The target is the Por secretion system C-terminal sorting domain-containing protein of Riemerella columbipharyngis.

Target sequence: MGQHIPSKSAVLLNNDPPVLMAYPNPAKDIIMLKANDPSIKIKNISFYSIIGVKAMELTVNQTYVEARLDRLQPGKYLVRYTLSDNTQSVKQIIKQ

Starting nanobody, numbered sequentially along the chain: QVQLQESGGGLVQPGGSLRLSCAASGLTPSTVYVGWFRQAPGKEREFVAMIWWSGGSTDYADSVKGRFTISRDNGKNTVYLQMDSLKPEDTAVYYCAALTLEAGLGGGGELYMSWGQGTQVTVSS

Predicted starting complex, target first:
Amino acid sequence: MGQHIPSKSAVLLNNDPPVLMAYPNPAKDIIMLKANDPSIKIKNISFYSIIGVKAMELTVNQTYVEARLDRLQPGKYLVRYTLSDNTQSVKQIIKQ
Amino acid sequence: QVQLQESGGGLVQPGGSLRLSCAASGLTPSTVYVGWFRQAPGKEREFVAMIWWSGGSTDYADSVKGRFTISRDNGKNTVYLQMDSLKPEDTAVYYCAALTLEAGLGGGGELYMSWGQGTQVTVSS
């Protein structure tokens, strides 16, 4: 059986927008937040109930944010975020 | 504006099945999810199921997991809730809902919910 070793050509650049990493998930009293690109800072983070009621908001300009959840009821939350490249999106987390 | 219209409610015996439909109009690329909530008389409106509009993953309340299935029509803005093995405690008005991300001024935005008018589901012998 013959063997073929393909040649390598140019590496294509990936321009996917960064996403917020949130851990641990589930979280108890504290959740750590950062973008998956270390050059990207977090500008705004808002926690919403699953029905869209805002429960908490942080306006920052930091690469790594530690958010305290001790005042939130246990349950599922939607985290709306804005990153320094103007990416805006939503991530689900679970508060224990 | 987002408009949601439910259909498919009715009277069914325990162990039976119904399929609810939600016809949605005015959805945008910033739609976060479309889903179902329900409200029994004298109780708070509770989450049932949702489908994330990007990517199509689904989530369910524990009370309906394994019995209910949410889905969407390919290429259309119609969302379905297949309800199997129905129990009397599933009796409620079922609401379709859509959650939308509003791009905010100054980097702070809001999520807002749009609601349908509701469809009655009654599970009784």
């Amino acid at each position: 059986m013959g063997q073929h070793i393909p040649s390598k050509s140019a590496v294509l650049l990936n321009n996917d927008p960064p996403v917020l990493m949130a851990y641990p998930n589930p979280a108890k009293d504290i959740i750590m937040l950062k973008a998956n690109d270390p050059s990207i800072k977090i500008k705004n983070i808002s926690f919403y109930s699953i029905i869209g009621v805002k429960a908490m908001e942080l306006t920052v300009n930091q690469t790594y944010v530690e958010a305290r959840l001790d005042r939130l009821q246990p349950g599922k939350y939607l985290v709306r975020y804005t990153l320094s490249d103007n990416t805006q999106s939503v991530k689900q987390i679970i508060k224990q | 504006q987002v408009q949601l219209q439910e259909s498919g409610g009715g009277l069914v015996q325990p162990g039976g099945s119904l399929r609810l439909s939600c016809a949605a109009s005015g959805l945008t690329p910033s739609t976060v999810y479309v889903g179902w909530f329900r409200q029994a008389p004298g109780k708070e409106r509770e989450f049932v199921a949702m489908i994330w509009w990007s990517g199509g993953s689904t989530d369910y309340a524990d009370s309906v997991k394994g019995r209910f299935t949410i889905s969407r029509d390919n290429g259309k803005n119609t969302v379905y809730l297949q309800m199997d093995s129905l129990k009397p405690e599933d009796t409620a008005v079922y609401y379709c809902a859509a959650l939308t991300l509003e791009a905010g001024l100054g980097g702070g935005g809001e999520l807002y919910m749009s609601w349908g008018q509701g469809t009655q589901v009654t599970v009784s012998s």

All structures and binding effects here are computed estimates that only experiments could confirm.

## Design 1: G107A

Gly107 in the binder's CDR3 hydrogen-bonded through its backbone to target Thr82. The G107A form was predicted to perform on a par with the baseline, the starting nanobody, which was kept. Ala107 only grazed Thr82, the pose moved, and binder Trp52 left target Val90. The hydrogen bond appeared dispensable.

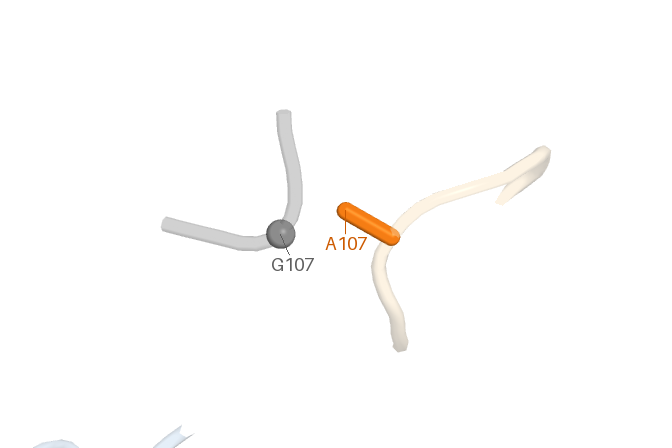
G107A, with no target residue near enough to draw; close-ups show old side chains in gray, new ones in orange and target residues in blue. The close-ups each come from a single predicted structure, whose polar contacts are dashed; only those that persist from model to model count as bonds in the text.

## Design 2: V32H+G109E

Val32 in CDR1 rested against target Val90, while Gly109 in CDR3 brushed target Tyr48 and Arg80. With these substitutions, binding was expected to weaken sharply. No reliable pose emerged. A polar ring may suit Val90 poorly, or the loop may need glycine's flexibility.

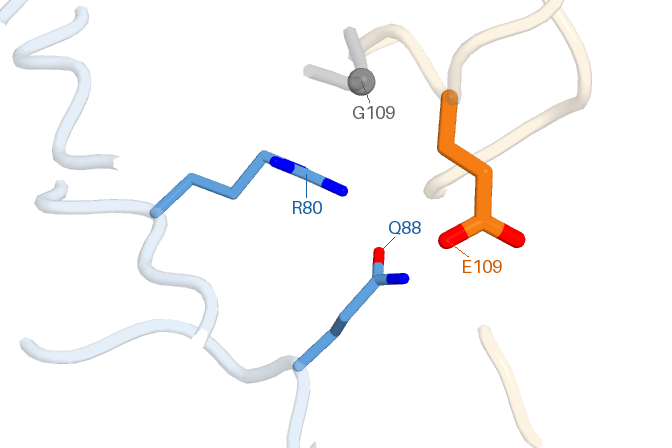
G109E, overlaid on the earlier pose, near target Arg80 and Gln88.

## Design 3: W52L+G104D

Trp52 in CDR2 covered target Leu78, Val90 and Gln92; Gly104 in CDR3 skimmed target Gln88. With W52L+G104D, predicted binding held steady, and the baseline stood. Neither new residue kept a stable contact, and binder Glu110 lost its bonds to target Tyr48 and Lys54. Binder Tyr33 settled against Leu78, perhaps partly compensating.

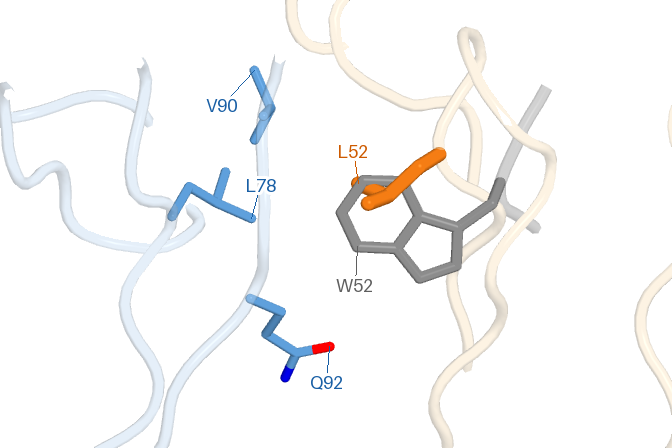
W52L beside target Leu78, Val90 and Gln92.

## Design 4: L101Y

Leu101 in CDR3 lay against target Arg80. L101Y left modelled binding about as it was and was not adopted. Tyrosine extended across target Arg80, Gln88, Ser89 and Val90 and hydrogen-bonded to the Gln88 backbone. Binder Glu110 lost its hydrogen bond to target Tyr48, which may have offset the wider coverage.

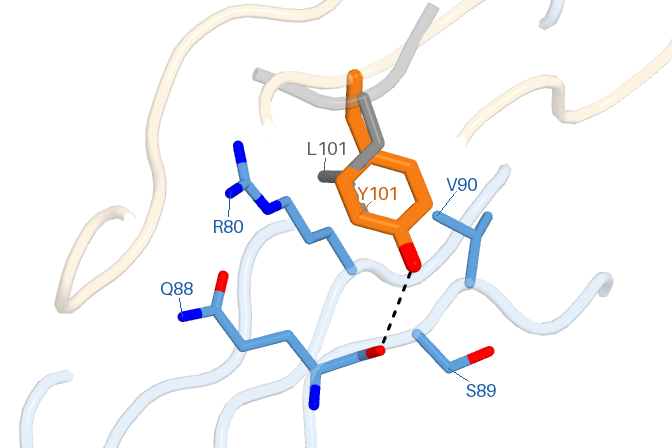
L101Y with target Arg80, Gln88, Ser89 and Val90.

## Design 5: V32D+L111Q

Binder Val32 touched target Val90, and Leu111 in CDR3 sat against target Tyr48 and Leu78. With V32D+L111Q in place, predicted binding fell steeply. The complex could not be modelled with confidence. Both substitutions put polar groups against hydrophobic surface, a plausible cost, though neither was tested alone.

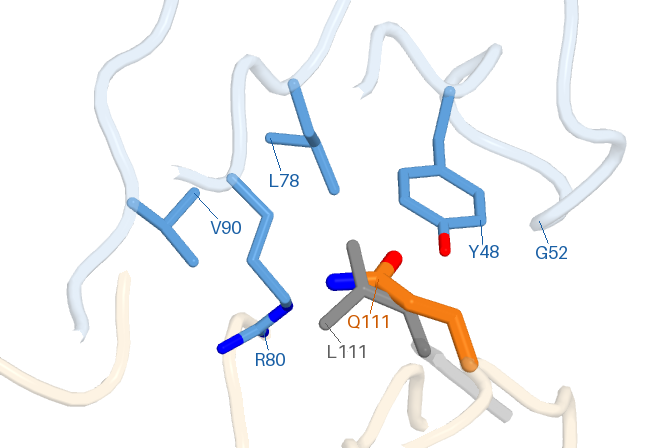
L111Q near target Tyr48, Leu78 and Val90.

## Design 6: V32F+G104E

This design again replaced binder Val32, next to target Val90, and Gly104, at the edge of target Gln88. Carrying both substitutions, the binder formed a weaker predicted interaction than the baseline. Its placement was uncertain. Phenylalanine is hydrophobic but may have been too bulky; the glutamate could also have contributed.

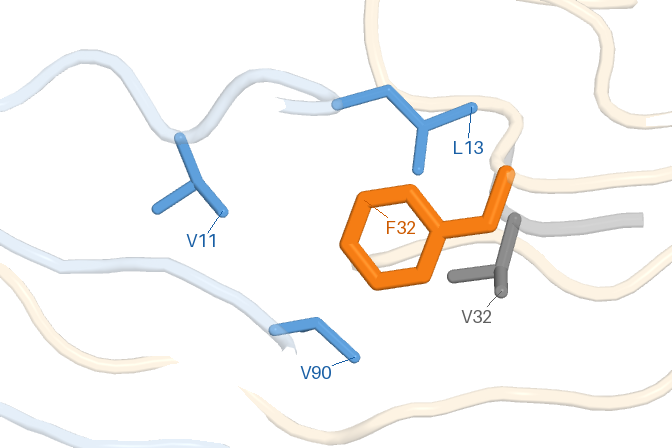
V32F near target Val11, Leu13 and Val90.

## Design 7: M113R

Met113 in CDR3 leaned on Ile51 in a target loop. The M113R form was predicted to perform far worse than the baseline. No dependable pose was found. A large charged group was probably hard to accommodate beside this hydrophobic loop.

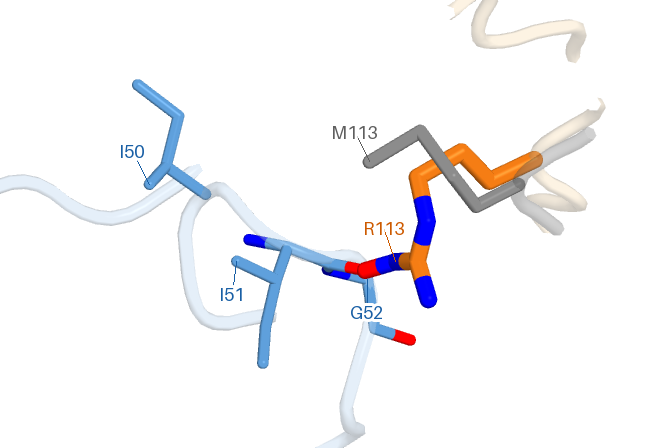
M113R by target Ile50, Ile51 and Gly52.

## Design 8: G108P

Gly108 in CDR3 made only glancing contact with target Arg80. When G108P was applied, binding was expected to strengthen, and this became the baseline. Pro108 nestled against target Asn44, and the backbone of binder Gly109 gained a hydrogen bond to target Gln88. Proline restricts backbone motion and may have held this glycine-rich loop in a useful shape.

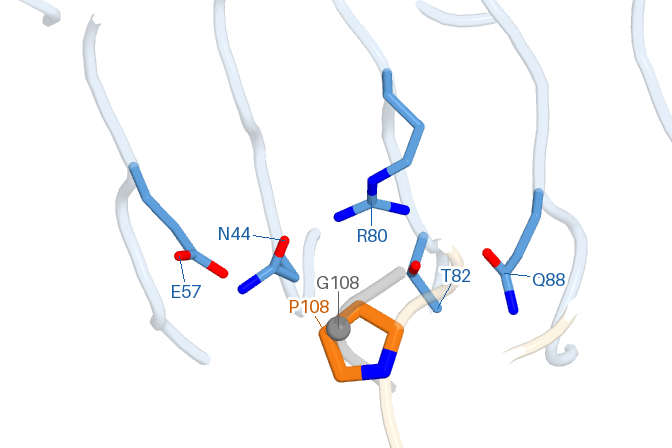
G108P with target Asn44, Arg80 and Gln88.

## Design 9: G104S+M113P

Binder Gly104 now had no lasting target contact, while Met113 still met target Ile51. With G104S+M113P, predicted binding improved, and both were carried forward. Ser104 stayed free of the target and Pro113 scarcely reached Ile51, but the backbone of binder Leu111 gained a hydrogen bond to target Tyr48. The benefit may have come from loop shape and cannot be assigned to either substitution.

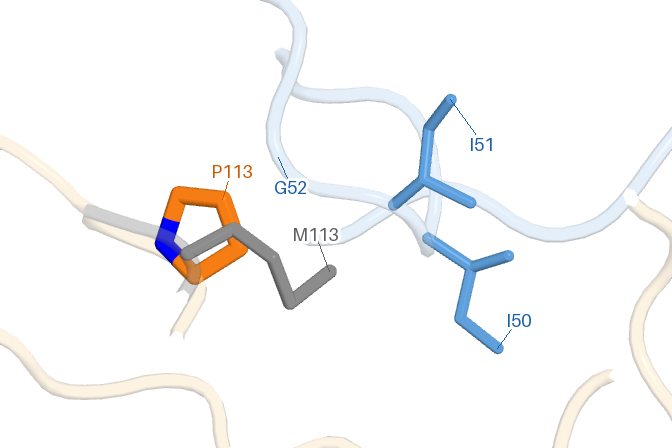
M113P next to target Ile50, Ile51 and Gly52.

## Design 10: Y33H

Tyr33 in CDR1 hydrogen-bonded to the backbone of target Ile50 and pressed against Ile50 and Leu78. Y33H weakened modelled binding. His33 retained only Leu78, and the pose changed: despite new contacts elsewhere, binder Phe37 left Ile50 and Leu101 left target Arg80. Histidine was probably too short to replace the tyrosine hydroxyl.

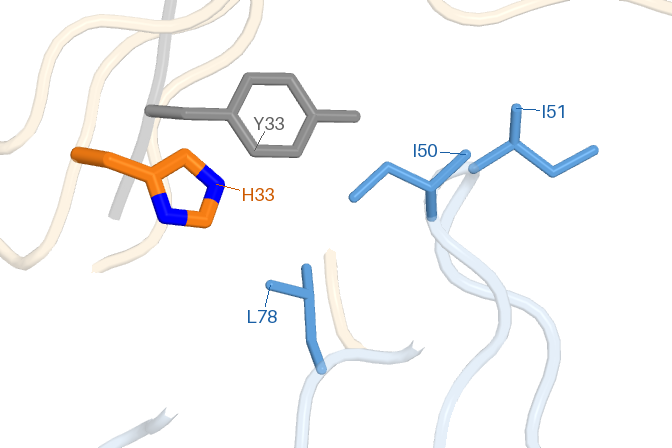
Y33H with target Ile50, Ile51 and Leu78.

## Design 11: G55Y+L111F

Gly55 in CDR2 had no consistent contact; binder Leu111 lay on target Tyr48 and Leu78, with its backbone bonded to Tyr48. With G55Y+L111F in place, predicted binding fell. Tyr55 reached target Asn14 and Asn15, and Phe111 added Gly52 and Val90 but lost the hydrogen bond. Binder Val32, Tyr33 and Leu101 each lost contact too, suggesting that the added bulk displaced neighbours.

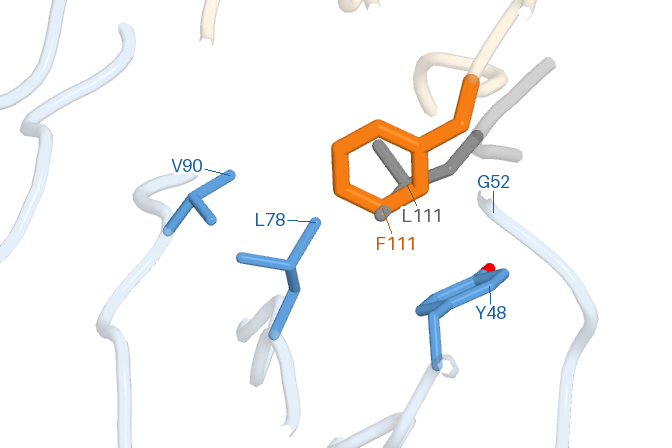
L111F among target Tyr48, Gly52, Leu78 and Val90.

## Design 12: P29S

Pro29 in CDR1 just brushed target Leu13. Carrying P29S, the binder roughly matched the baseline in predicted binding, so proline stayed. Ser29 made no persistent contact, suggesting this peripheral touch mattered little.

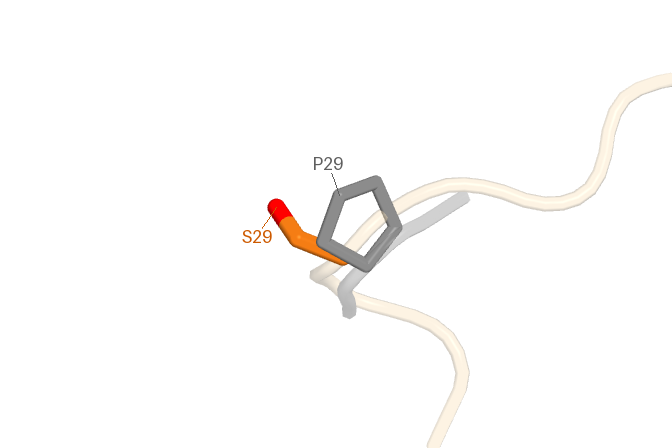
P29S, with no target residue close enough to show.

## Design 13: S30G+L101Q

Ser30 in CDR1 grazed target Leu13, and binder Leu101 rested on target Arg80 and Gln88. The S30G+L101Q form was predicted to perform much worse than the baseline. It gave no trustworthy pose. Since tyrosine had been tolerated at 101, glutamine may have offered too little nonpolar surface, although glycine could also have loosened CDR1.

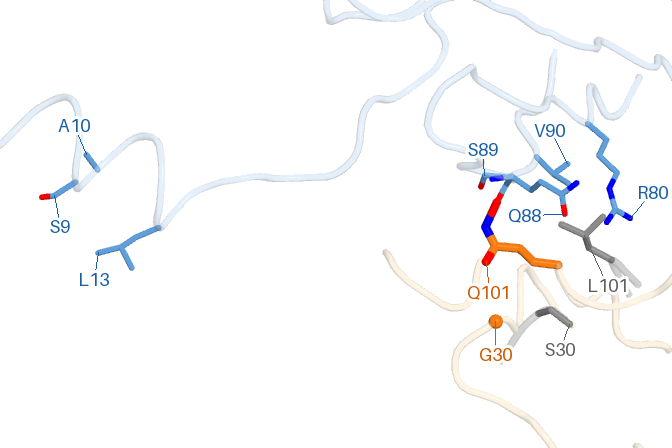
S30G+L101Q near target Leu13, Arg80 and Gln88.

## Design 14: A103R+E110D

In CDR3, Ala103 had no regular target contact, while Glu110 hydrogen-bonded to target Tyr48 and formed a salt bridge with Lys54. With A103R+E110D, binding was expected to weaken. The pose shifted, and Arg103 only skimmed target Arg80 and Gln88. Asp110 bonded through its backbone to Tyr48 and Arg80 but lost the salt bridge, and binder Gly109 lost its bonds to Arg80 and Gln88. Aspartate's shorter reach or repulsion between the arginines could have been responsible.

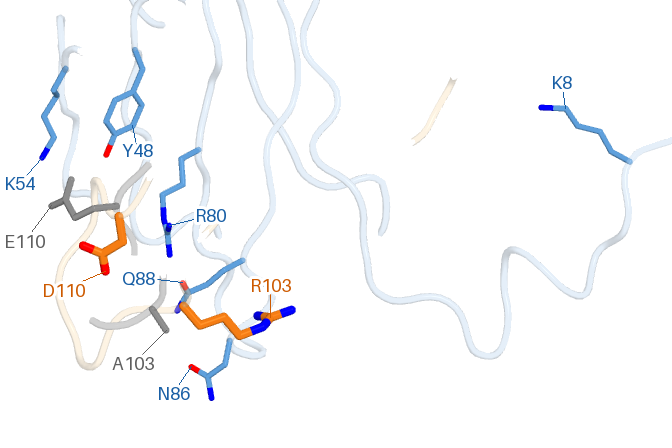
A103R+E110D with target Tyr48, Lys54, Arg80 and Gln88.

## Design 15: S54N+G55S

In CDR2, Ser54 lightly touched target Leu13 and Asn15, and Gly55 made no stable contact. With S54N+G55S, predicted binding improved, giving a new baseline. Neither new residue engaged the target steadily. Binder Leu111 gained contact with target Arg80, while Glu110 came near the like-charged target Glu57. These contacts did not clearly explain the gain.

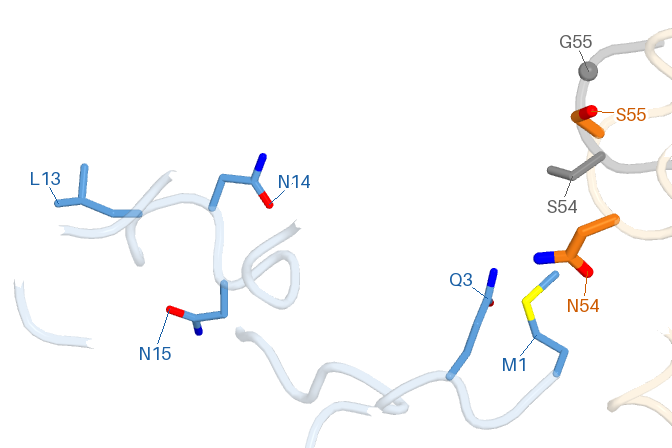
S54N+G55S near target Leu13, Asn14 and Asn15.

## Design 16: N54S+P108G

This design restored two starting residues, replacing binder Asn54, which had no steady contact, and Pro108, which sat against target Asn44. N54S+P108G greatly weakened modelled binding. Ser54 stayed unengaged and Gly108 merely brushed target Arg80. Other backbone hydrogen bonds formed, but those from binder Gly109 to target Gln88 and from Leu111 to Tyr48 disappeared. Given design 8, losing proline probably contributed, though the reversions were not separated.

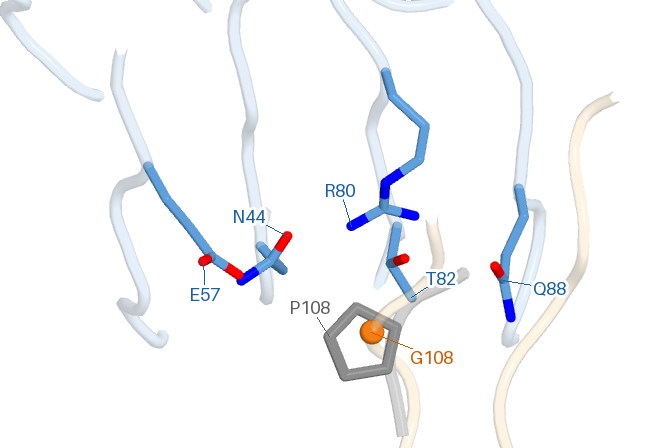
P108G with target Asn44, Arg80, Thr82 and Gln88.

## What the target wants

The best design was design 15, carrying S54N+G55S+G104S+P108G+M113P. It was predicted to bind far better than the start, with moderate confidence in the modelled interface.

Final sequence: QVQLQESGGGLVQPGGSLRLSCAASGLTPSTVYVGWFRQAPGKEREFVAMIWWNSGSTDYADSVKGRFTISRDNGKNTVYLQMDSLKPEDTAVYYCAALTLEASLGGPGELYPSWGQGTQVTVSS

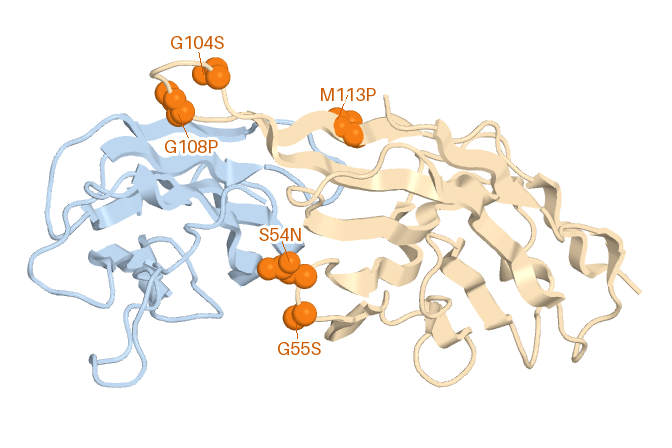
The final complex, with the target in pale blue, the binder in pale orange and substituted side chains as orange spheres.

The predictions favored hydrophobic cover of target Tyr48, Leu78 and Val90, supplied by compact Val32 and Leu111 in the binder together with Tyr33 and Trp52, although Trp52 was replaceable in one paired design. Binder Phe37, Phe47, Met50 and Trp115 surrounded the target's Ile50–Ile51 loop, and tyrosine at 33 supplied a hydrogen bond to its backbone. Binder position 101 accepted leucine or tyrosine against target Arg80.

The favored designs kept acidic partners for the target's lysines, with binder Asp59 at Lys76 and Glu110 at Lys54. They also gained prolines in CDR3, with Pro108 the best-supported substitution, and backbone hydrogen bonds from binder Gly109 and Leu111 to target Arg80, Gln88 and Tyr48.

The predictions argued against histidine at binder position 33 and arginine at 113. Less certainly, because the substitutions came in pairs, they disfavored polar or bulky residues at 32 and 111, glutamine at 101 and a shorter acid at 110. Added side-chain contact alone did not reliably improve predicted binding.